The target is a DUF6686 family protein from Fodinibius.

Target sequence: MKSKKSTILIRKDNLRIVRFKSCNHIGFMYKNLLLNFNITGFQQFTESFQQLNFDRRAVSFPDGTTRMVMKTCRQEIQLCFQKDEFEMVREALQEAVVMLEVNQILYSEQEN

Starting nanobody, numbered sequentially along the chain: EVQLVESGGGLVQAGGSLRLSCVASGIRFDDSRMAWYRQPPGNERDWVATIRPDARYYADSVKGRFTVSRDNAKNTLYLQMNSLEPEDTATYYCWDRKVKIWGQGTLVTVSS

Structure prediction before any mutation:
């Protein structure tokens, strides 16, 4: 298949952030987790990472690691990060927002 | 009254270096996201680099060779271009997200 229905915004080891052109949704794929957002929801998700402080929010886990837990709207699902994971995701989300802007600027001019 | 003026372009041999400048009037460059784009002759506009207060992002084609920086006291955005290649030949444009405007561009020609 030569036609692409998606644009990869971020490609890092265990992380992919992808824009789906047909619905203009953002897929956040990290390890075994897939989250799907509309553009506004993705921006809010990104902003929540910018406003969190790992060292203030993190707790000790029984396996000897220090982790930060982020609640979701589903009580059964919580996001759990070690510091290096949290900081990598935070940085990648910021980059994804930049790439969305770049794509809008370049594609808007192409369509004209 | 806001204007962005690029300068520093010119003719340079492959392997050489240039530093581009973008000076603003009517606006302060403080915490805004700014970028460099380029348009090669006869081709579409490309993204080159983006700067934020705490991060810098580069297109793969320029990574390791180009450095974006900003001097807020001088209200100036810079692009340091090293190890220039003929494929870098283009008109280079400054862009500011706050006011969403372009400069007039500065031509860079890299000869073999």
């Amino acid at each position: 298949m030569k036609s692409k229905k998606s644009t990869i915004l971020i490609r890092k080891d265990n992380l992919r952030i992808v824009r789906f052109k047909s619905c203009n949704h953002i897929g956040f794929m990290y390890k075994n987790l897939l989250l799907n957002f509309n553009i506004t929801g993705f921006q809010q998700f990104t902003e929540s990472f910018q406003q969190l402080n790992f060292d203030r929010r993190a707790v000790s886990f029984p396996d000897g690691t220090t982790r930060m837990v982020m609640k979701t709207c589903r009580q059964e699902i919580q996001l759990c990060f070690q510091k290096d994971e949290f900081e990598m995701v935070r940085e990648a989300l910021q980059e994804a927002v930049v790439m969305l802007e770049v794509n809008q600027i370049l594609y808007s001019e192409q369509e004209n | 009254e806001v204007q962005l003026v690029e300068s520093g372009g010119g003719l340079v041999q492959a392997g050489g270096s240039l530093r581009l400048s973008c000076v603003a009037s009517g606006i302060r460059f403080d915490d805004s996201r700014m970028a460099w784009y380029r348009q090669p002759p006869g081709n579409e506009r490309d993204w080159v680099a983006t700067i934020r207060p705490d991060a810098r992002y580069y297109a793969d084609s320029v990574k390791g060779r180009f450095t974006v920086s900003r001097d807020n006291a001088k209200n100036t955005l810079y692009l340091q271009m090293n190890s220039l290649e003929p494929e870098d030949t283009a008109t280079y444009y400054c862009w500011d997200r706050k006011v969403k405007i372009w400069g007039q561009g500065t031509l860079v020609t890299v000869s073999s």

All structures and outcomes described here came from a structural model and remain predictions, untested by measurement.

## Variant 1

The first substitutions in the binder were Arg33→Lys + Arg52→Ile + Tyr57→Arg. In CDR1, Arg33 had rested against target Val98 and formed a salt bridge with Glu101. In CDR2, Arg52 had touched target Gln94, and Tyr57 had covered Glu95 and Val98. With these changes, predicted binding suffered badly. The model found no reliable pose, perhaps because a salt bridge was disturbed and an aromatic contact removed together.

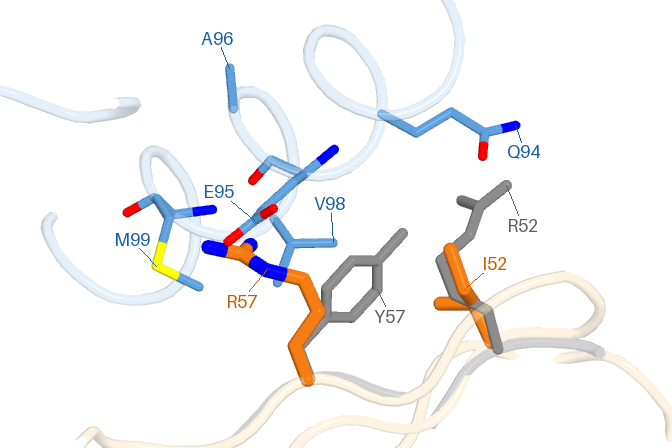
Tyr57→Arg and Arg52→Ile overlaid on the earlier design's pose near Gln94, Glu95 and Val98, with old side chains gray, new ones orange and target residues blue. The close-ups each come from a single predicted structure, whose polar contacts are dashed; a bond that most other predictions lack is treated as absent in the text.

## Variant 2

Asp54→Gln + Tyr57→Phe + Arg97→Lys altered a CDR2 residue with no lasting contact, the ring over target Glu95 and Val98, and a CDR3 salt bridge to target Glu101. This variant was predicted to perform on par with the starting design, which was kept.

Phe57 held the tyrosine's contacts and added target Gln94, suggesting that the hydroxyl was dispensable. Lys97 preserved the salt bridge, and Gln54 remained free. Binder Arg33 lost its contacts, but Arg52 left Gln94 to pair with Glu101, possibly compensating.

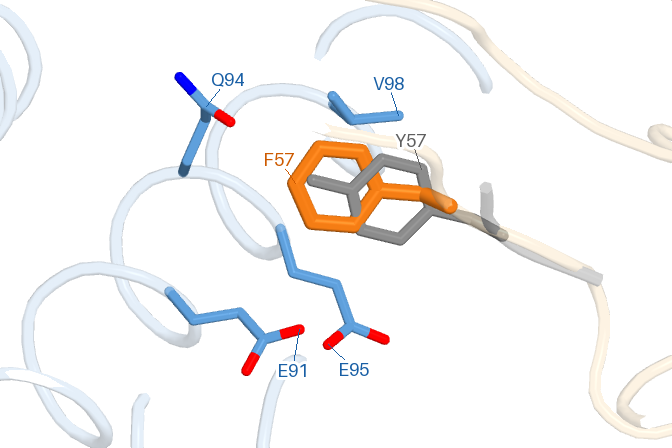
Tyr57→Phe beside target Glu91, Gln94, Glu95 and Val98.

## Variant 3

Arg52→Asp + Tyr57→Phe reversed the charge next to target Gln94 and removed the hydroxyl from the ring over Glu95 and Val98. In the model, the pair appeared neutral and was not adopted. Asp52 hydrogen-bonded to Gln94, and Phe57 again reached Gln94, Glu95 and Val98. Glutamine is polar but uncharged, which may explain why either charge could sit beside it.

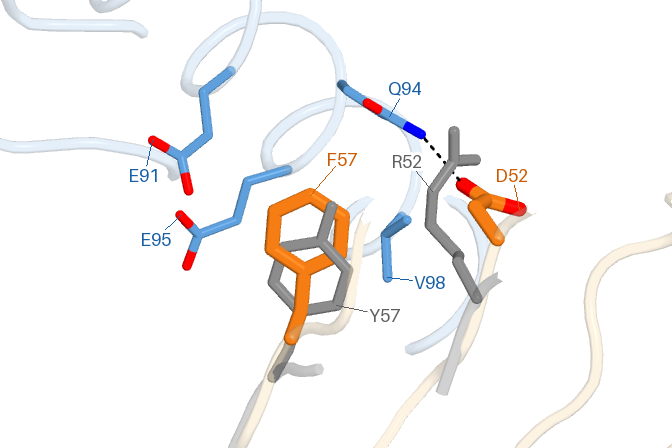
Tyr57→Phe and Arg52→Asp near target Gln94, Glu95 and Val98.

## Variant 4

Arg33→Lys + Tyr57→Arg + Arg97→Tyr replaced both arginines paired with target Glu101, along with the ring over Glu95 and Val98. Predicted binding strength was far lower than for the starting design. No dependable pose emerged. The substitutions at 33 and 57 were shared with variant 1, making them the likelier causes, though neither was tested alone.

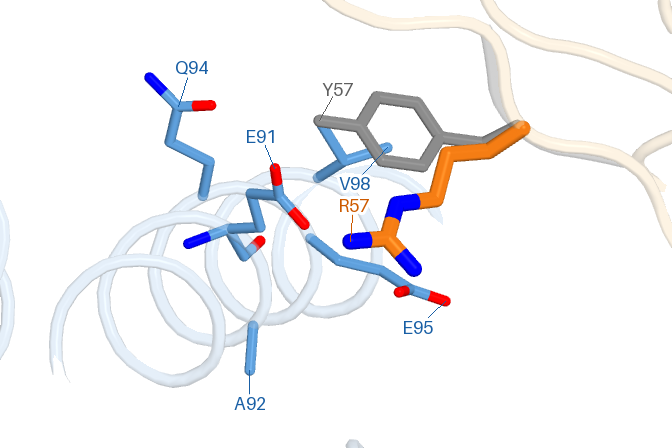
Tyr57→Arg overlaid on the earlier design's pose, near target Gln94, Glu95 and Val98.

## Variant 5

Arg52→Asp + Asp54→Lys exchanged charges within CDR2, where Arg52 had touched target Gln94 and Asp54 had no regular partner. Relative to the starting design, the exchange seemed to leave modelled complex formation unaffected, and it was set aside. Asp52 only grazed target Gln94 and Val98, and Lys54 found no partner. Neither position appeared to contribute much at this stage.

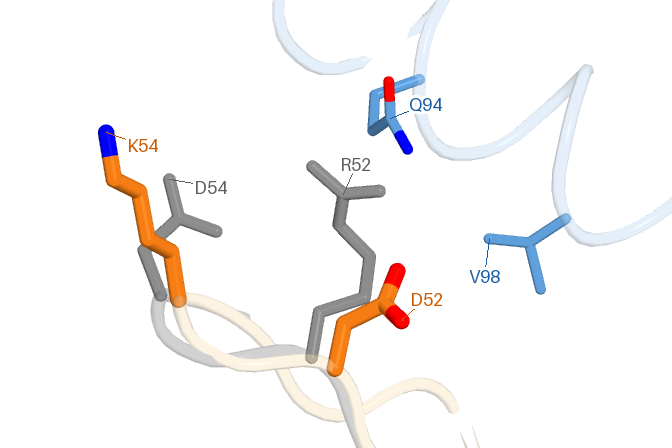
Arg52→Asp and Asp54→Lys, shown with target Gln94 and Val98.

## Variant 6

Arg33→Tyr + Thr50→Val changed two residues that lay against target Val98, the arginine also pairing with Glu101. With them, the binder was predicted to grip the target far worse. The model could not place it with confidence. Valine is close to threonine in shape, so losing the charge at 33 was a plausible cause, but the threonine hydroxyl may also have mattered.

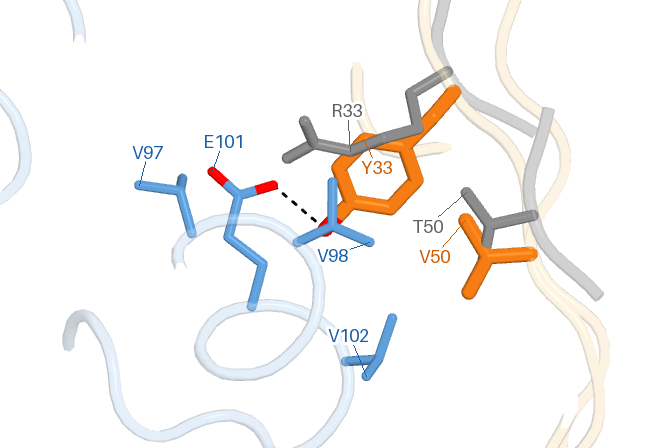
Arg33→Tyr and Thr50→Val near target Val98 and Glu101.

## Variant 7

Arg33→Gly + Thr50→Ser + Arg52→Tyr shrank the same two residues over target Val98 and replaced the arginine beside Gln94. Predicted binding suffered, and the starting design remained the best design so far.

Gly33 made no lasting contact, and Ser50 scarcely reached Val98. Tyr52 lay against Val98 and hydrogen-bonded to target Glu101, partly assuming the role of Arg33. That may have preserved the pose without making up for the lost salt bridge and packing.

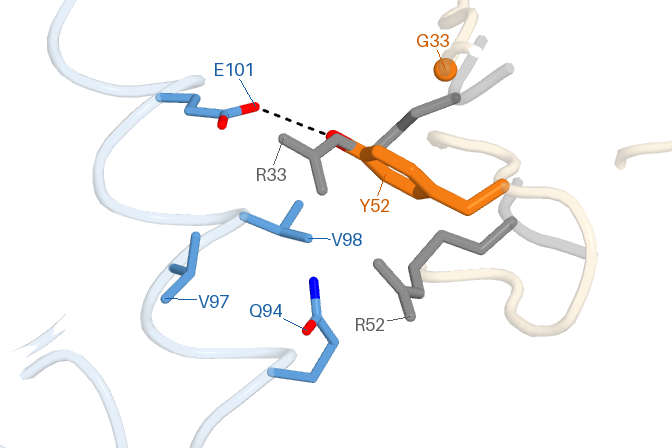
Arg52→Tyr and Arg33→Gly near target Gln94, Val98 and Glu101.

## Variant 8

Arg52→Asp + Arg56→Lys + Tyr57→Phe revisited the contacts with target Gln94, Glu95 and Val98 and also changed Arg56, which had no steady partner. In the prediction, this variant performed on par with the starting design and did not replace it. Asp52 and Phe57 made the same contacts as in variant 3. Lys56 stayed clear of the target, consistent with its having little effect.

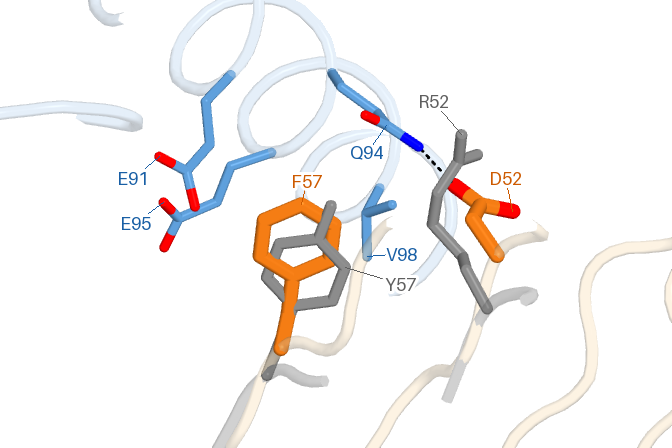
Tyr57→Phe and Arg52→Asp beside target Glu91, Gln94, Glu95 and Val98.

## Variant 9

Tyr57→Ala + Arg97→Thr removed the ring over target Glu95 and Val98 and one salt bridge to Glu101. The pair appeared to compromise predicted binding severely. No trustworthy pose remained. Alanine could cover little of the helix surface that a ring had covered, a likely cost, although the effect at 97 could not be separated from it.

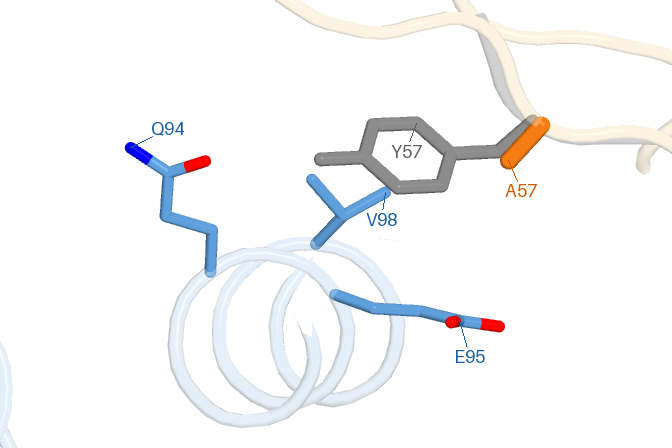
Tyr57→Ala overlaid on the earlier design's pose, near target Gln94, Glu95 and Val98.

## Variant 10

Arg52→Asp + Tyr57→Phe + Arg97→Ser combined the CDR2 changes facing target Gln94, Glu95 and Val98 with a replacement of the CDR3 arginine paired with Glu101. Computed binding strength was higher than for the starting design. This became the best design so far, and all three substitutions were carried forward.

Asp52 made a backbone hydrogen bond with Gln94, Phe57 covered Gln94, Glu95 and Val98, and Ser97 hydrogen-bonded to Glu101. Binder Arg33 kept its salt bridge but left Val98. Since variant 3 differed only at 97 and was neutral, Arg97→Ser accounted for the gain in this background. A small hydroxyl may have served Glu101 with less crowding than a second long, positive side chain.

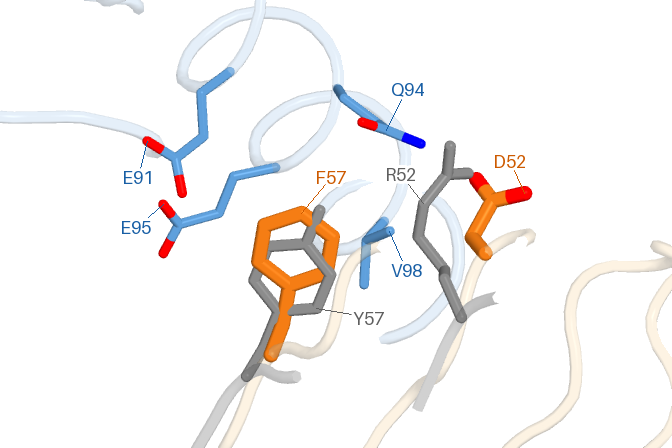
Tyr57→Phe and Arg52→Asp with target Glu91, Gln94, Glu95 and Val98.

## Variant 11

Arg33→Asn + Trp95→Phe changed the remaining salt bridge to target Glu101 and the CDR3 ring against Ile105. Relative to variant 10, the pair seemed to strongly disfavor complex formation in the model, and it was dropped. The pose became uncertain. Asparagine lacks arginine's charge and reach, and phenylalanine offers less surface than tryptophan, so either could have contributed.

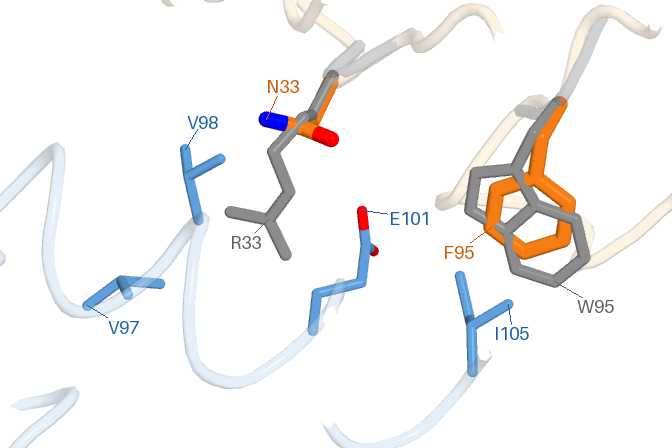
Arg33→Asn and Trp95→Phe overlaid on the earlier design's pose, near target Glu101 and Ile105.

## Variant 12

Ser32→Gly + Ala55→Phe altered a CDR1 residue with no steady contact and a CDR2 residue that only brushed target Gln94. With both, the binder was predicted to grip the target better than variant 10, and this became the best design so far.

Phe55 lay against target Arg90, Glu91 and Gln94, whose long side chains offer carbon surface to a ring. Binder Asp54 gained a salt bridge with Arg90, Phe57 extended to Glu91, and Asp52 packed against Gln94 while losing the backbone hydrogen bond. This wider coverage of the helix was the likeliest explanation. Gly32 made no contact, but an effect on loop shape could not be excluded.

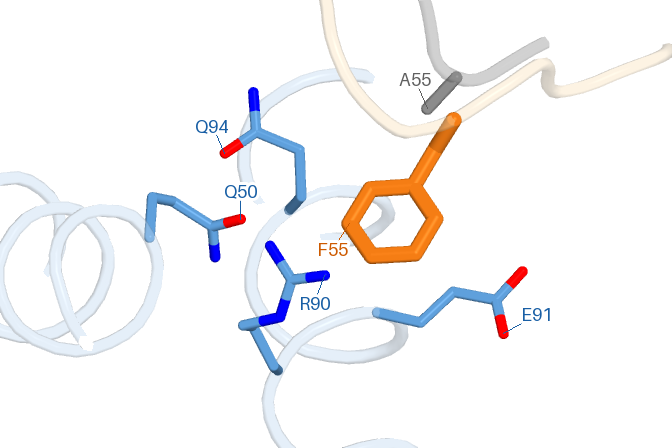
Ala55→Phe near target Gln50, Arg90, Glu91 and Gln94.

## Variant 13

Thr50→Asp + Phe57→Tyr changed the residue against target Val98 and the ring spanning Glu91, Gln94, Glu95 and Val98. Predicted binding suffered heavily compared with variant 12. The model gave no convincing pose. Tyrosine had been tolerated at 57 earlier, so the more probable cause was a charged aspartate against nonpolar Val98, on a helix already rich in glutamate.

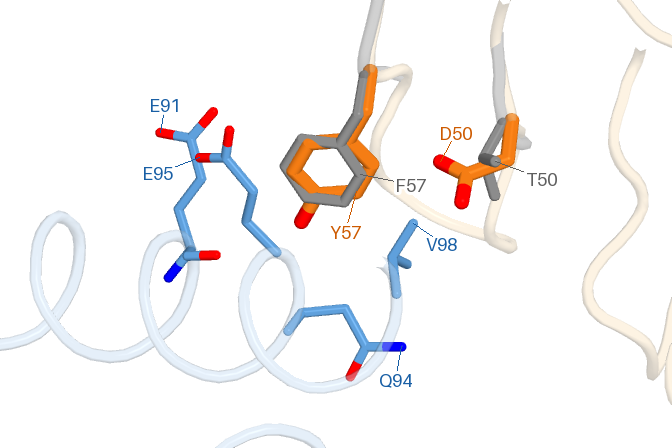
Phe57→Tyr and Thr50→Asp overlaid on the earlier design's pose, near target Glu91, Gln94, Glu95 and Val98.

## Variant 14

Asp52→Gly + Asp54→Glu + Ser97→Thr altered a hydrogen bond to target Gln94, the salt bridge to Arg90 and a hydrogen bond to Glu101. This variant was predicted to perform worse than variant 12, which was retained.

Thr97 kept the hydrogen bond and added packing against Glu101, but Gly52 and Glu54 had no lasting contacts. Binder Phe55 shifted from target Arg90 and Glu91 toward Val98. The two aspartates may therefore have helped position CDR2.

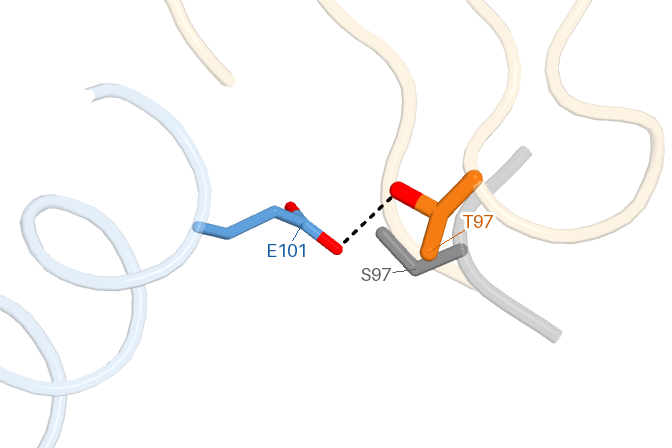
Ser97→Thr beside target Glu101.

## Variant 15

Asp54→Glu + Phe55→Leu + Ser97→Ala changed the salt bridge to target Arg90, the ring over Arg90, Glu91 and Gln94, and the hydroxyl bonded to Glu101. In the model, the set appeared to compromise binding relative to variant 12 and was not kept.

Glu54 again failed to pair with Arg90, Leu55 reached only Glu91 and Gln94, and Ala97 hardly met Glu101. Binder Arg33 and Trp95 gained contacts with Glu101, apparently too little to offset these losses.

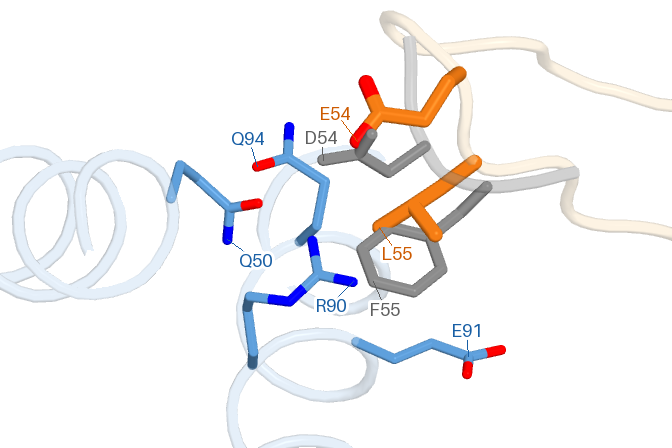
Phe55→Leu and Asp54→Glu near target Arg90, Glu91 and Gln94.

## Variant 16

Thr50→Leu + Phe57→Lys replaced two residues that met target Val98, the ring also covering Glu91, Gln94 and Glu95. Predicted binding strength was far lower than for variant 12. No reliable pose was found. Leucine may have been too bulky at 50, and lysine lacked a flat packing face, whatever attraction it offered the nearby glutamates.

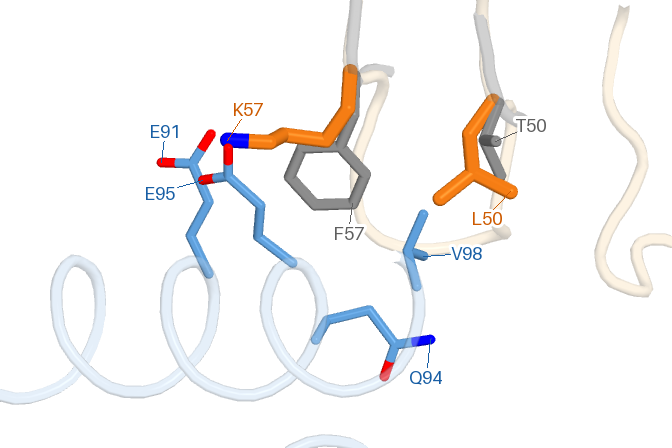
Phe57→Lys and Thr50→Leu overlaid on the earlier design's pose, near target Glu91, Gln94, Glu95 and Val98.

## What the target asks of a binder

The best design overall was variant 12, carrying Ser32→Gly + Arg52→Asp + Ala55→Phe + Tyr57→Phe + Arg97→Ser. It had a confidently modelled interface and was predicted to bind far better than the starting design.

Final sequence: EVQLVESGGGLVQAGGSLRLSCVASGIRFDDGRMAWYRQPPGNERDWVATIDPDFRFYADSVKGRFTVSRDNAKNTLYLQMNSLEPEDTATYYCWDSKVKIWGQGTLVTVSS

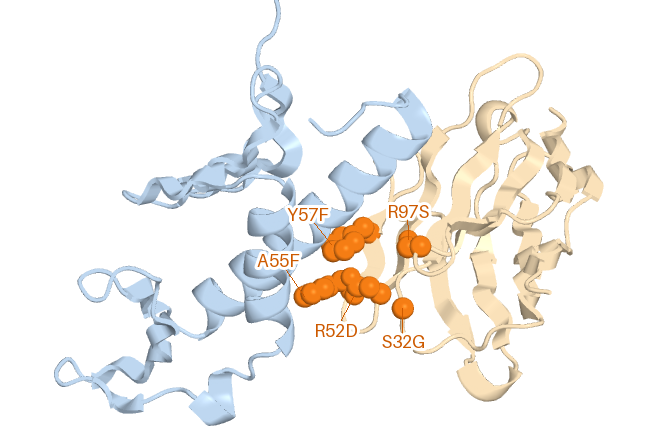
The whole final complex, with the target pale blue, the binder pale orange and side chains that differ from the start as orange spheres.

The predictions favored covering the target's helical surface from Arg90 to Leu106. Toward one end, binder Trp47 met target Met99 and Val102, while Tyr37, Arg45, Trp95 and Trp102 covered Ile105 and Leu106. Of these largely aromatic residues, only Trp95 was varied.

In the middle, the model favored compact, uncharged Thr50 against target Val98, with Arg33 supplying a salt bridge to target Glu101 and Ser97 a hydrogen bond. Toward the other end, it favored rings at binder 55 and 57 across target Arg90, Glu91, Gln94, Glu95 and Val98. Short aspartates accompanied them, Asp52 bonding to Gln94 and Asp54 pairing with Arg90.

The predictions argued against replacing Arg33 or Thr50, putting a nonaromatic residue at 57, or lengthening Asp54 to glutamate. Every variant with one of those changes fared worse, though always alongside other substitutions. They also argued against adding positive charge simply because the helix is acidic: rings did better at 57, and serine outperformed arginine at 97.